Researcher: The target is a thioesterase/thiol ester dehydrase-isomerase from leotiomyceta, possibly a single domain: MKGHVNNVTYVRYAETARVNWTRNIGTHIDPANKKEWHSMVGSTGIGLILKSIKVDYKFPMTSPDKITVYQKLIPDPSGHLSSQSAFRLEVMILSEARQRPSARCFEDIVLYDYKKNRKTVDVPPFVMNQFKVMWEQQEKEAERWQQTITDIENRVRTLELESWDRTDAVEDNGSA

The starting design is a 73-residue minibinder: MKLPNVRLVIKDPKDEDEGRFTMEFTQDPDNPDNWVIVVYDKHGKRLAAAIQRADGSLEQLEADPNASLEVVD

Computed backbone of the complex, before any changes:
Amino acid sequence: MKGHVNNVTYVRYAETARVNWTRNIGTHIDPANKKEWHSMVGSTGIGLILKSIKVDYKFPMTSPDKITVYQKLIPDPSGHLSSQSAFRLEVMILSEARQRPSARCFEDIVLYDYKKNRKTVDVPPFVMNQFKVMWEQQEKEAERWQQTITDIENRVRTLELESWDRTDAVEDNGSA
Amino acid sequence: MKLPNVRLVIKDPKDEDEGRFTMEFTQDPDNPDNWVIVVYDKHGKRLAAAIQRADGSLEQLEADPNASLEVVD
């Protein structure tokens, strides 16, 4: 008998992805600040607090299933979020069995100074430096993806995209 | 900080609507150990709202007759 994955489990998948993402930045991307990055997933020094999470459930997964979690840093070009010591993540949880997203999560995260028991003044510079690099990489990937879509559209009718949209209840496509 | 462990239960699900909904979990600004929970159907209609307190207890604020919120162990 197959069971459905509990919708609370998706919130845990998003948390695990966020923890792993933070640790990986310290281990592989910015090792000069490894201790600071790794301490952020613990409650020592400066850490991350989930202020809110919105979960759009697309379909219930059934166990057993394997998942892939993709995470994207949402750009803050105005600096409004960073001046409030905040940032946002978008998470997509992909069902390997169904080969499509089972949920999307949108997270509002605040940097908190546990020694001072308050938010930091703004996003610390070593964090902001990495966020800027990530935004640039994500923008380059999006541009390459748009070029690929354009090439396909020049060779293929749009009706296939419309059919795909109906199958997936497509309000979610490209709305990030 | 503890994650919210609350799920939506639909009493009479339709095929089209059962798997598609939005749950928003927001830290209560007045009581930061509490989660304010709001649930919407795929059309944006609010189905349920509740507060989950630090002890895990759930205070239901509103619910569509066909919807309820449950704590998950």

How does it sit?

Modeller: Every structure and binding outcome here is computed, not measured. The binder's second strand pairs with a target strand: Phe21, Met23, Phe25 and Gln27 make backbone hydrogen bonds with target Tyr57, Val55, Ile53 and Lys51, respectively. Binder Leu3 leans on a target helix, Trp35 meets target Leu50, and Val72 meets target Asn6 and Val8. This design is our template until a candidate outranks it.

Researcher: In the binder's strands, Arg7 grazes target Asn6, Asn7 and Val8, and Gln27 lies against target Lys51. Do p.Arg7Val and p.Gln27Asp improve recognition?

Modeller: No, predicted recognition worsens greatly. No reliable pose emerges, so contacts cannot explain the loss or assign it to either mutation.

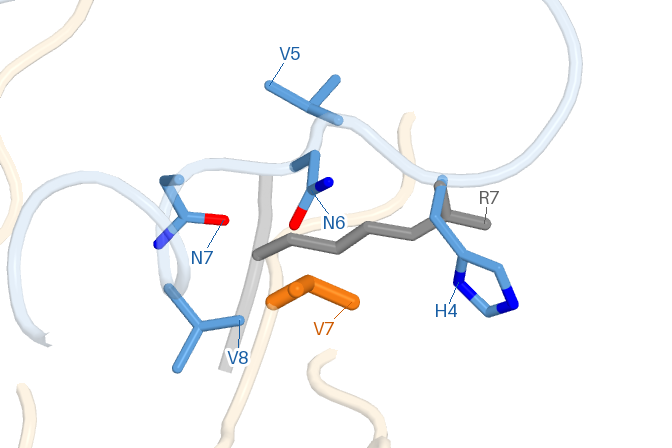
Binder p.Arg7Val near target Asn6, Asn7 and Val8, with the old side chain gray, the new orange and target residues blue. Each close-up shows one of several predicted models, with close polar atoms joined by dashes; the text goes by what most predictions agree on, which may be fewer bonds.

Researcher: Binder loop residue Arg20 touches target Lys58, and Phe25 rests on target Ile53. Is binding impaired by p.Arg20Gly with p.Phe25Leu?

Modeller: Yes, severely, in the prediction. Leu25 keeps those contacts, Gly20 bonds to target Tyr57's backbone, and new backbone bonds reach target Gly3 and Val5. However, binder Phe21 and Met23 stop packing against target Tyr57, which may outweigh the added bonds.

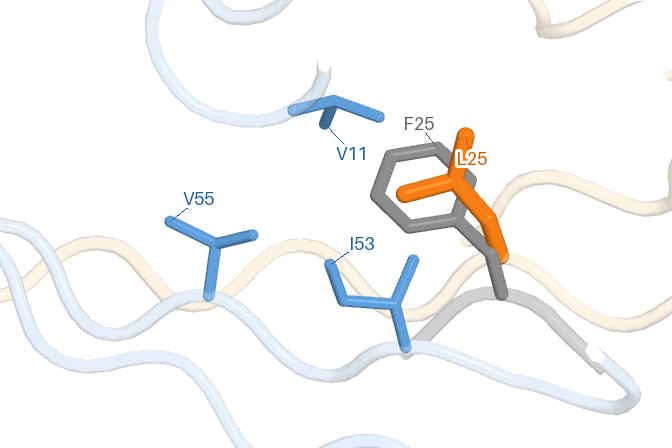
Binder p.Phe25Leu beside target Val11, Ile53 and Val55.

Researcher: Binder Val6, in the first strand, brushes target Asn7 and Val8, while Met23 rests on target Tyr57. Good or bad for binding: p.Val6Tyr with p.Met23Asp?

Modeller: Very bad, as modelled. Tyr6 meets target Asn7, and Asp23 hydrogen-bonds to target Tyr57, but binder Phe21 loses its packing there. A carboxylate may be costly to shield from water where methionine sat.

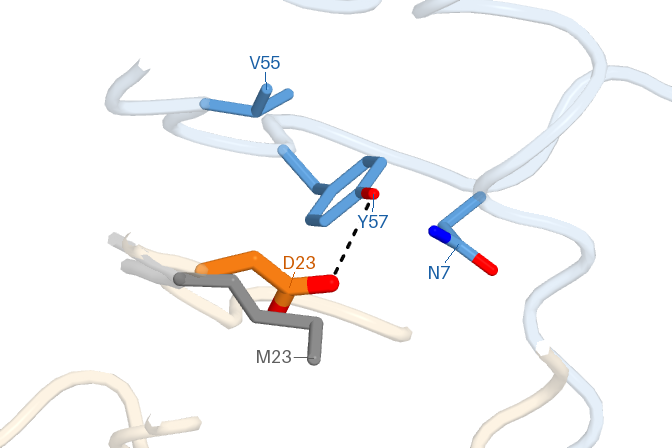
Binder p.Met23Asp beside target Asn7, Val55 and Tyr57.

Researcher: Binder Phe21 contacts target Asn7 and Tyr57, and Phe25 contacts target Ile53. Do p.Phe21Leu and p.Phe25Ser improve recognition?

Modeller: No, computed recognition worsens. Both positions keep their backbone bonds but lose that packing, suggesting that strand pairing needs support from substantial side chains.

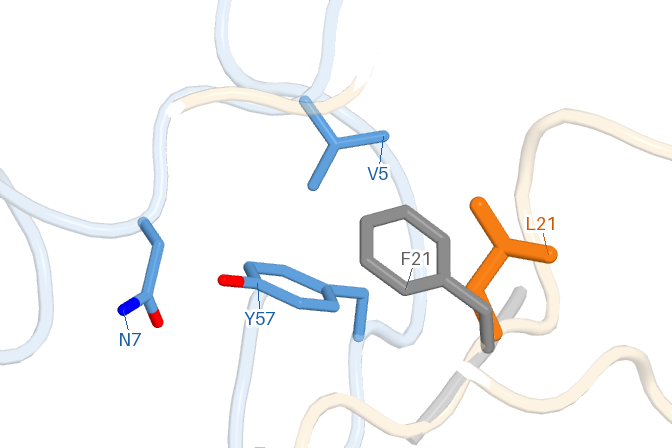
Binder p.Phe21Leu beside target Val5, Asn7 and Tyr57.

Researcher: Thr22, on the binder's pairing strand, touches target Lys54 and hydrogen-bonds to target Asp56. Does p.Thr22Asn impair binding?

Modeller: Yes, predicted binding suffers badly, and the binder cannot be placed with confidence. Threonine's branched side chain favors strands more than asparagine does, so it may support the pairing as well as its own hydrogen bond.

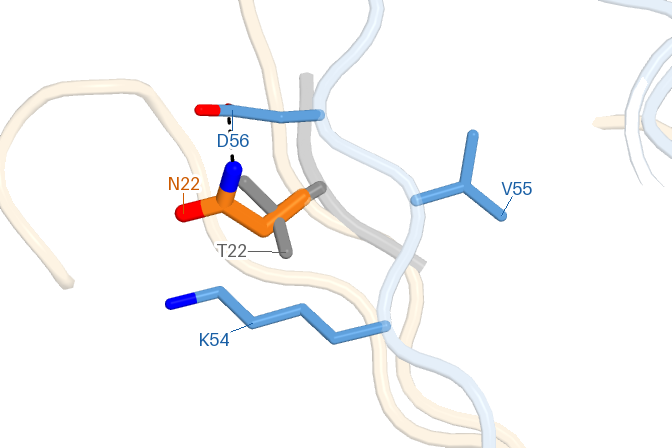
Binder p.Thr22Asn beside target Lys54, Val55 and Asp56.

Researcher: Binder loop residues Asp64 and Asp73 have no lasting target contact. Are p.Asp64Ala and p.Asp73Ser good or bad for binding?

Modeller: Neither, by prediction, so the template stays. The replacements also lack stable contacts, so these charges probably matter little to the interface.

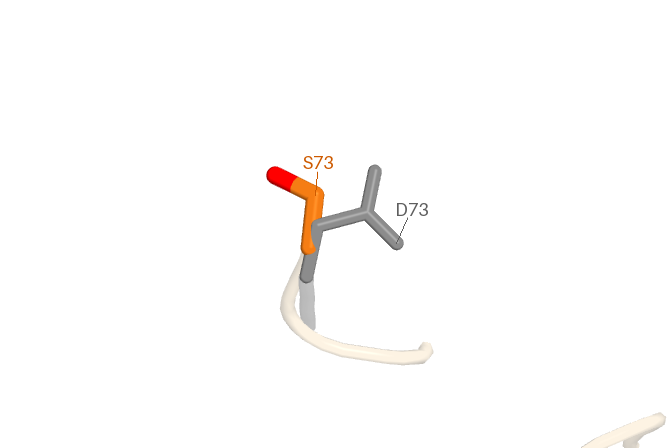
Binder p.Asp73Ser, with no target residue near enough to draw.

Researcher: Binder Leu8, in the first strand, skims target Asn7, and Phe21 lies against target Asn7 and Tyr57. Do p.Leu8Tyr and p.Phe21Tyr confer better recognition?

Modeller: No, modelled recognition is essentially unaffected. Both tyrosines hydrogen-bond with target Asn7, and Tyr21 retains its contacts with target Tyr57. Keeping an aromatic ring may explain the tolerance.

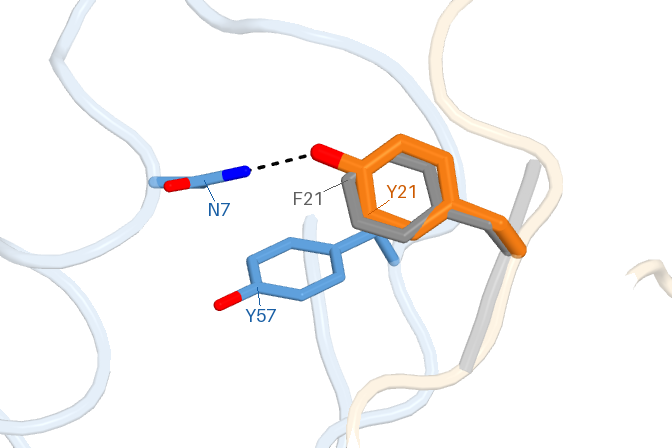
Binder p.Phe21Tyr beside target Asn7 and Tyr57.

Researcher: Binder Phe25 sits on target Ile53, while the binder's own Arg53, in its fourth strand, has no regular target partner. Is binding impaired by p.Phe25Ile with p.Arg53Leu?

Modeller: Yes, it is predicted to weaken. Ile25 holds target Ile53, but binder Leu3 loses target Arg12 and binder Met23 loses target Tyr57. Removing the ring may disturb neighboring packing, though p.Arg53Leu could contribute.

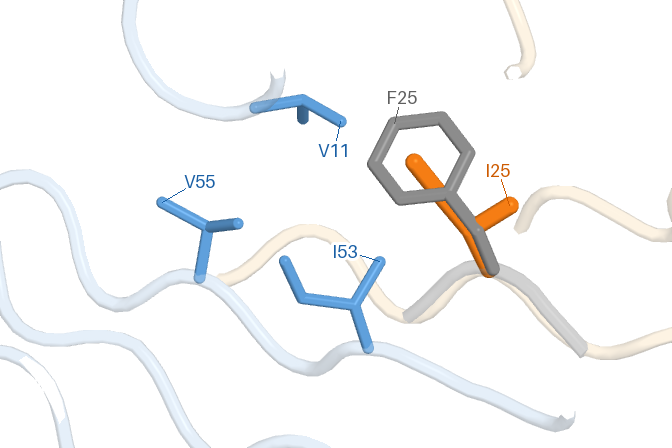
Binder p.Phe25Ile beside target Val11, Ile53 and Val55.

Researcher: In the binder's loops, Leu3 covers target Val11, Arg12 and Glu15, and Arg20 touches target Lys58. Good or bad: p.Leu3Arg with p.Arg20Tyr?

Modeller: Bad for predicted binding. Tyr20 still touches target Lys58. Arg3 forms a salt bridge with target Glu15, but leaves target Val11 and puts positive charge near target Arg12. Leucine plausibly suits this mixed helical surface better.

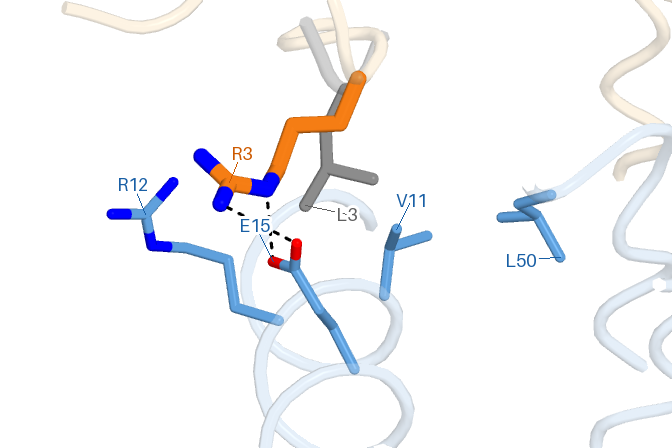
Binder p.Leu3Arg beside target Val11, Arg12 and Glu15.

Researcher: Binder loop residue Gly19 grazes the target from Tyr57 to Pro60, and Met23 rests on target Tyr57. Do p.Gly19Phe and p.Met23Leu improve recognition?

Modeller: No, computed recognition stays about level. Phe19 reaches target Pro60, Leu23 adds packing against target Asn7, and binder Glu16 forms a salt bridge with target Arg98. The contacts don't explain why no gain follows.

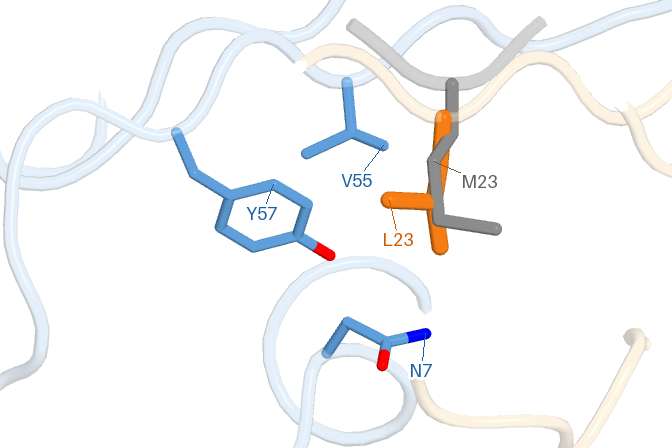
Binder p.Met23Leu beside target Asn7, Val55 and Tyr57.

Researcher: Binder Leu8 brushes target Asn7, and Thr26, on the pairing strand, contacts target Ser52. Do p.Leu8Phe and p.Thr26Ser impair binding?

Modeller: No, predicted binding is preserved, though neither mutation is kept. Phe8 only skims the target, and Ser26 still contacts target Ser52, so threonine's methyl group seems dispensable here.

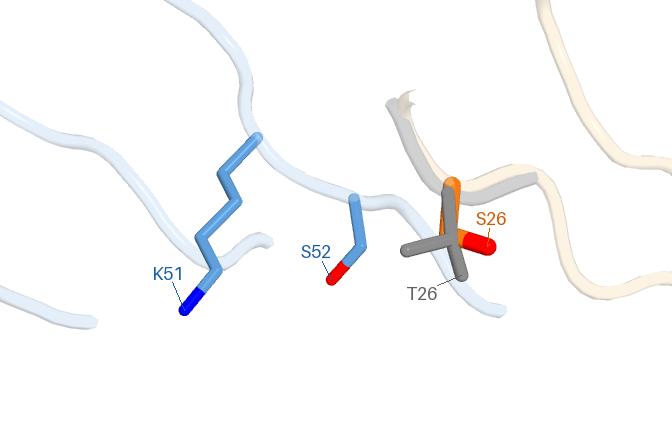
Binder p.Thr26Ser beside target Lys51 and Ser52.

Researcher: Binder Gly19 lies lightly against the target's Pro60 loop, and Phe25 rests on target Ile53. Good or bad: p.Gly19Tyr with p.Phe25Ile?

Modeller: Neither, as computed. Ile25 keeps its contacts, but binder Leu3 and Met23 again lose target Arg12 and Tyr57. Tyr19 meets target Val5 and Pro60, and binder Glu16 pairs with target Arg98, perhaps compensating.

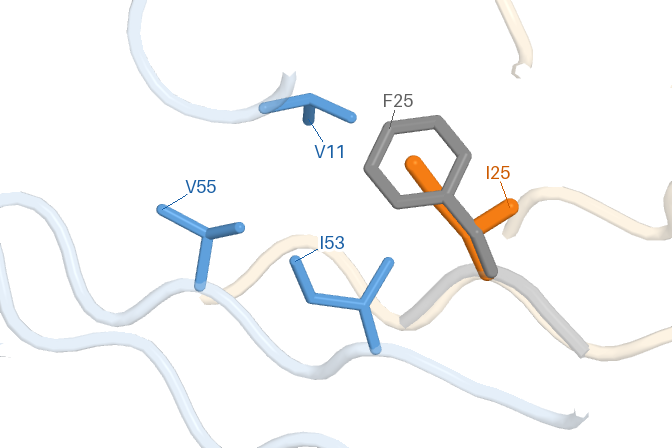
Binder p.Phe25Ile with target Val11, Ile53 and Val55.

Researcher: The binder's terminal Met1 grazes target Ile49 and Leu50, and Gln27 lies along target Lys51. Do p.Met1Tyr and p.Gln27Glu improve recognition?

Modeller: No, predicted recognition worsens. Tyr1 finds no stable contact, while Glu27 adds a salt bridge to target Lys51. The contacts leave the decline unexplained, but an added charge pair clearly guarantees nothing.

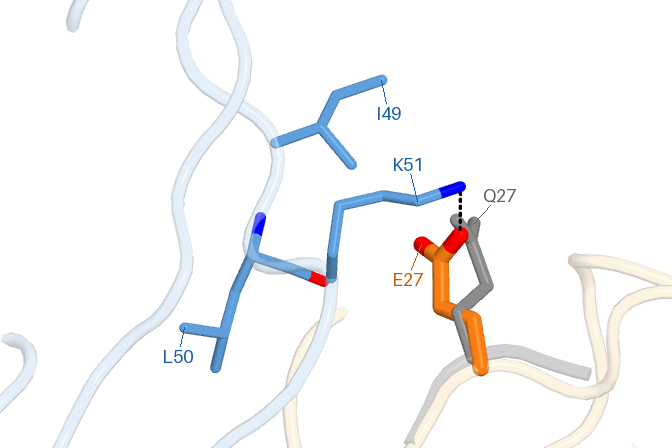
Binder p.Gln27Glu beside target Ile49, Leu50 and Lys51.

Researcher: Binder Gln27 both packs against target Lys51 and bonds to its backbone. Is binding impaired by p.Gln27Arg alone?

Modeller: Not at all; predicted binding is enhanced, and this candidate becomes the template. Arg27 keeps both contacts, reaches target Ile49 and hydrogen-bonds to target Leu50's backbone. Its length and hydrogen-bond donors probably matter more than the lysine's like charge.

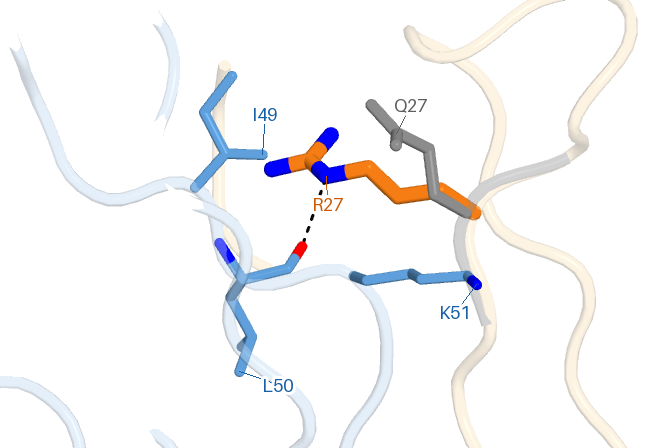
Binder p.Gln27Arg beside target Ile49, Leu50 and Lys51.

Researcher: Binder Phe25 now touches target Val11 and Ile53, and Arg27 spans target Ile49 to Lys51. Good or bad: p.Phe25Ile with p.Arg27Leu?

Modeller: Bad, in the prediction, so both stay as they were. Ile25 loses target Val11, and Leu27 loses target Ile49 and the bond to target Leu50. Strand pairing survives, so shorter reach at either position may be responsible.

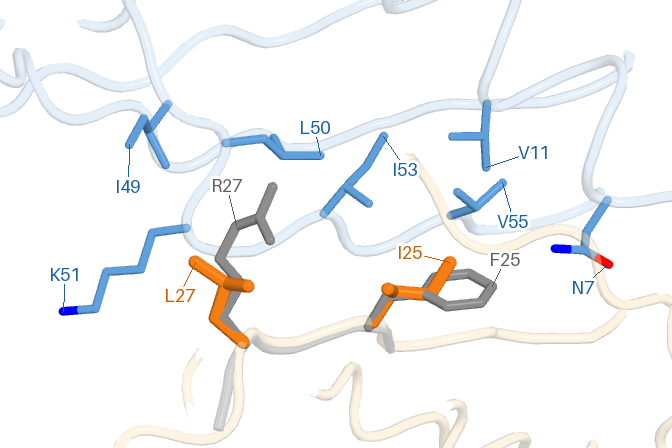
Binder p.Phe25Ile and p.Arg27Leu near target Val11, Ile49, Leu50, Lys51 and Ile53.

Researcher: Binder Met23 pairs with target Val55 and rests on target Tyr57, while Ala50, in the binder's fourth strand, makes no persistent target contact. Do p.Met23Leu and p.Ala50Gly improve recognition?

Modeller: Yes, modelled recognition improves, and both enter the template. Leu23 adds target Asn7, and the pose shifts. Binder Val6, Leu8 and Ile10 gain backbone bonds to target Asn7, Val5 and Gly3, respectively, plausibly securing a second attachment. Leu23 brought no gain alongside Phe19, so neither mutation earns sole credit.

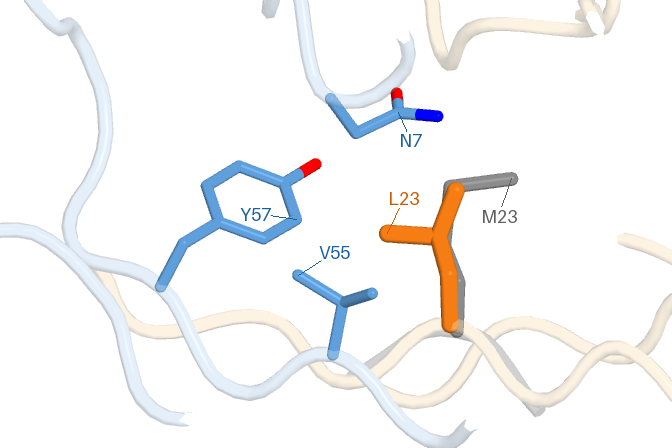
Binder p.Met23Leu with target Asn7, Val55 and Tyr57.

Researcher: Binder Gly19 now shares a backbone bond with target Phe59, and Arg20 touches the like-charged target Lys58. Do p.Gly19Leu and p.Arg20Gln impair binding?

Modeller: Not at all; computed binding strengthens, and both carry forward. Leu19 trades that bond for packing against target Pro60, Gln20 retains target Lys58, and binder Glu16 gains a salt bridge to target Arg98. Nonpolar contact and reduced repulsion may both help, although binder Phe21 loses its packing against target Tyr57.

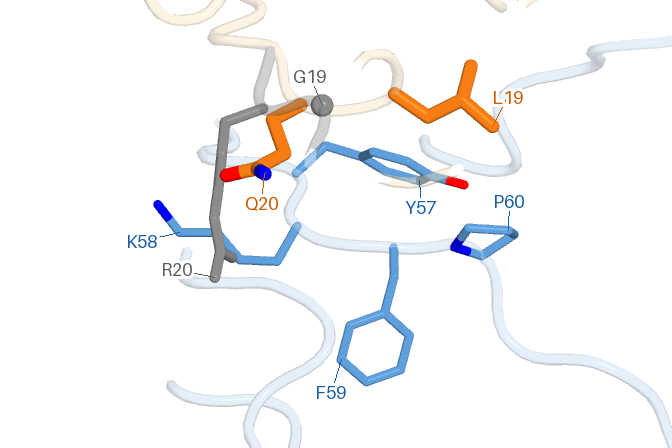
Binder p.Gly19Leu and p.Arg20Gln beside target Lys58, Phe59 and Pro60.

Researcher: In that binder loop, Pro13 rests on target Gly3 and Leu19 on target Pro60. Good or bad: p.Pro13Val with p.Leu19Lys?

Modeller: Bad for expected binding. Val13 makes a backbone bond with target Met1, and Lys19 still touches target Pro60, but binder Glu16 and Leu23 lose packing against target Phe59 and Val55. Losing proline's rigidity or adding charge may unsettle the loop.

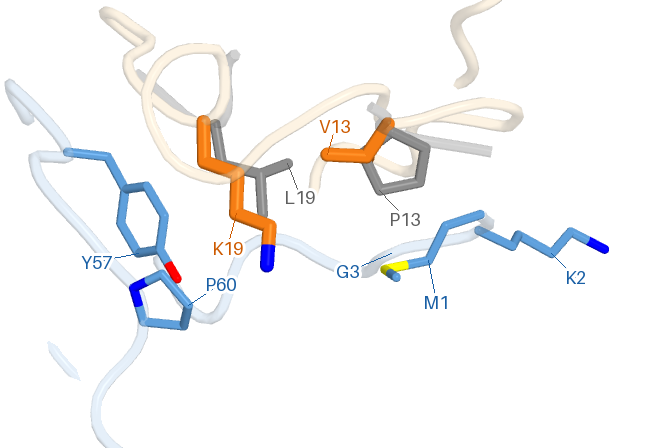
Binder p.Leu19Lys and p.Pro13Val near target Met1, Gly3 and Pro60.

Researcher: Which design is best overall?

Modeller: The one carrying p.Gly19Leu, p.Arg20Gln, p.Met23Leu, p.Gln27Arg and p.Ala50Gly, which ranks far above the start and has a confidently predicted interface: MKLPNVRLVIKDPKDEDELQFTLEFTRDPDNPDNWVIVVYDKHGKRLAAGIQRADGSLEQLEADPNASLEVVD

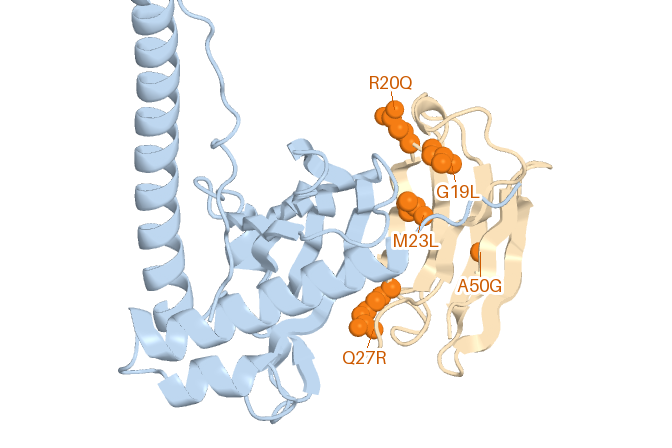
The final complex, with the target pale blue, the binder pale orange and side chains differing from the start as orange spheres.

Researcher: What does this target want from a binder?

Modeller: The predictions favor backbone pairing along two target segments, Lys51 to Tyr57 and Met1 to Val5, supported by side-chain packing. On the binder's second strand, they favor an aromatic ring at 21, threonine at 22 for target Asp56, a nonpolar residue at 23, phenylalanine at 25 for target Ile53, and arginine at 27 to reach target Ile49 and Leu50. Only the preferences at 22 and 27 rest on single mutations.

In the binder's loops, they favor leucine at 3 against the target helix, proline at 13, glutamate at 16 facing target Arg98 and Arg100, and leucine at 19 over target Pro60, with neutral glutamine at 20. They argue against asparagine at binder position 22 and, more tentatively, acids at 23 or 27, positive charge at 3 or 19, and smaller side chains at 21 or 25. In these models, an extra hydrogen bond or salt bridge often fails to repay lost packing.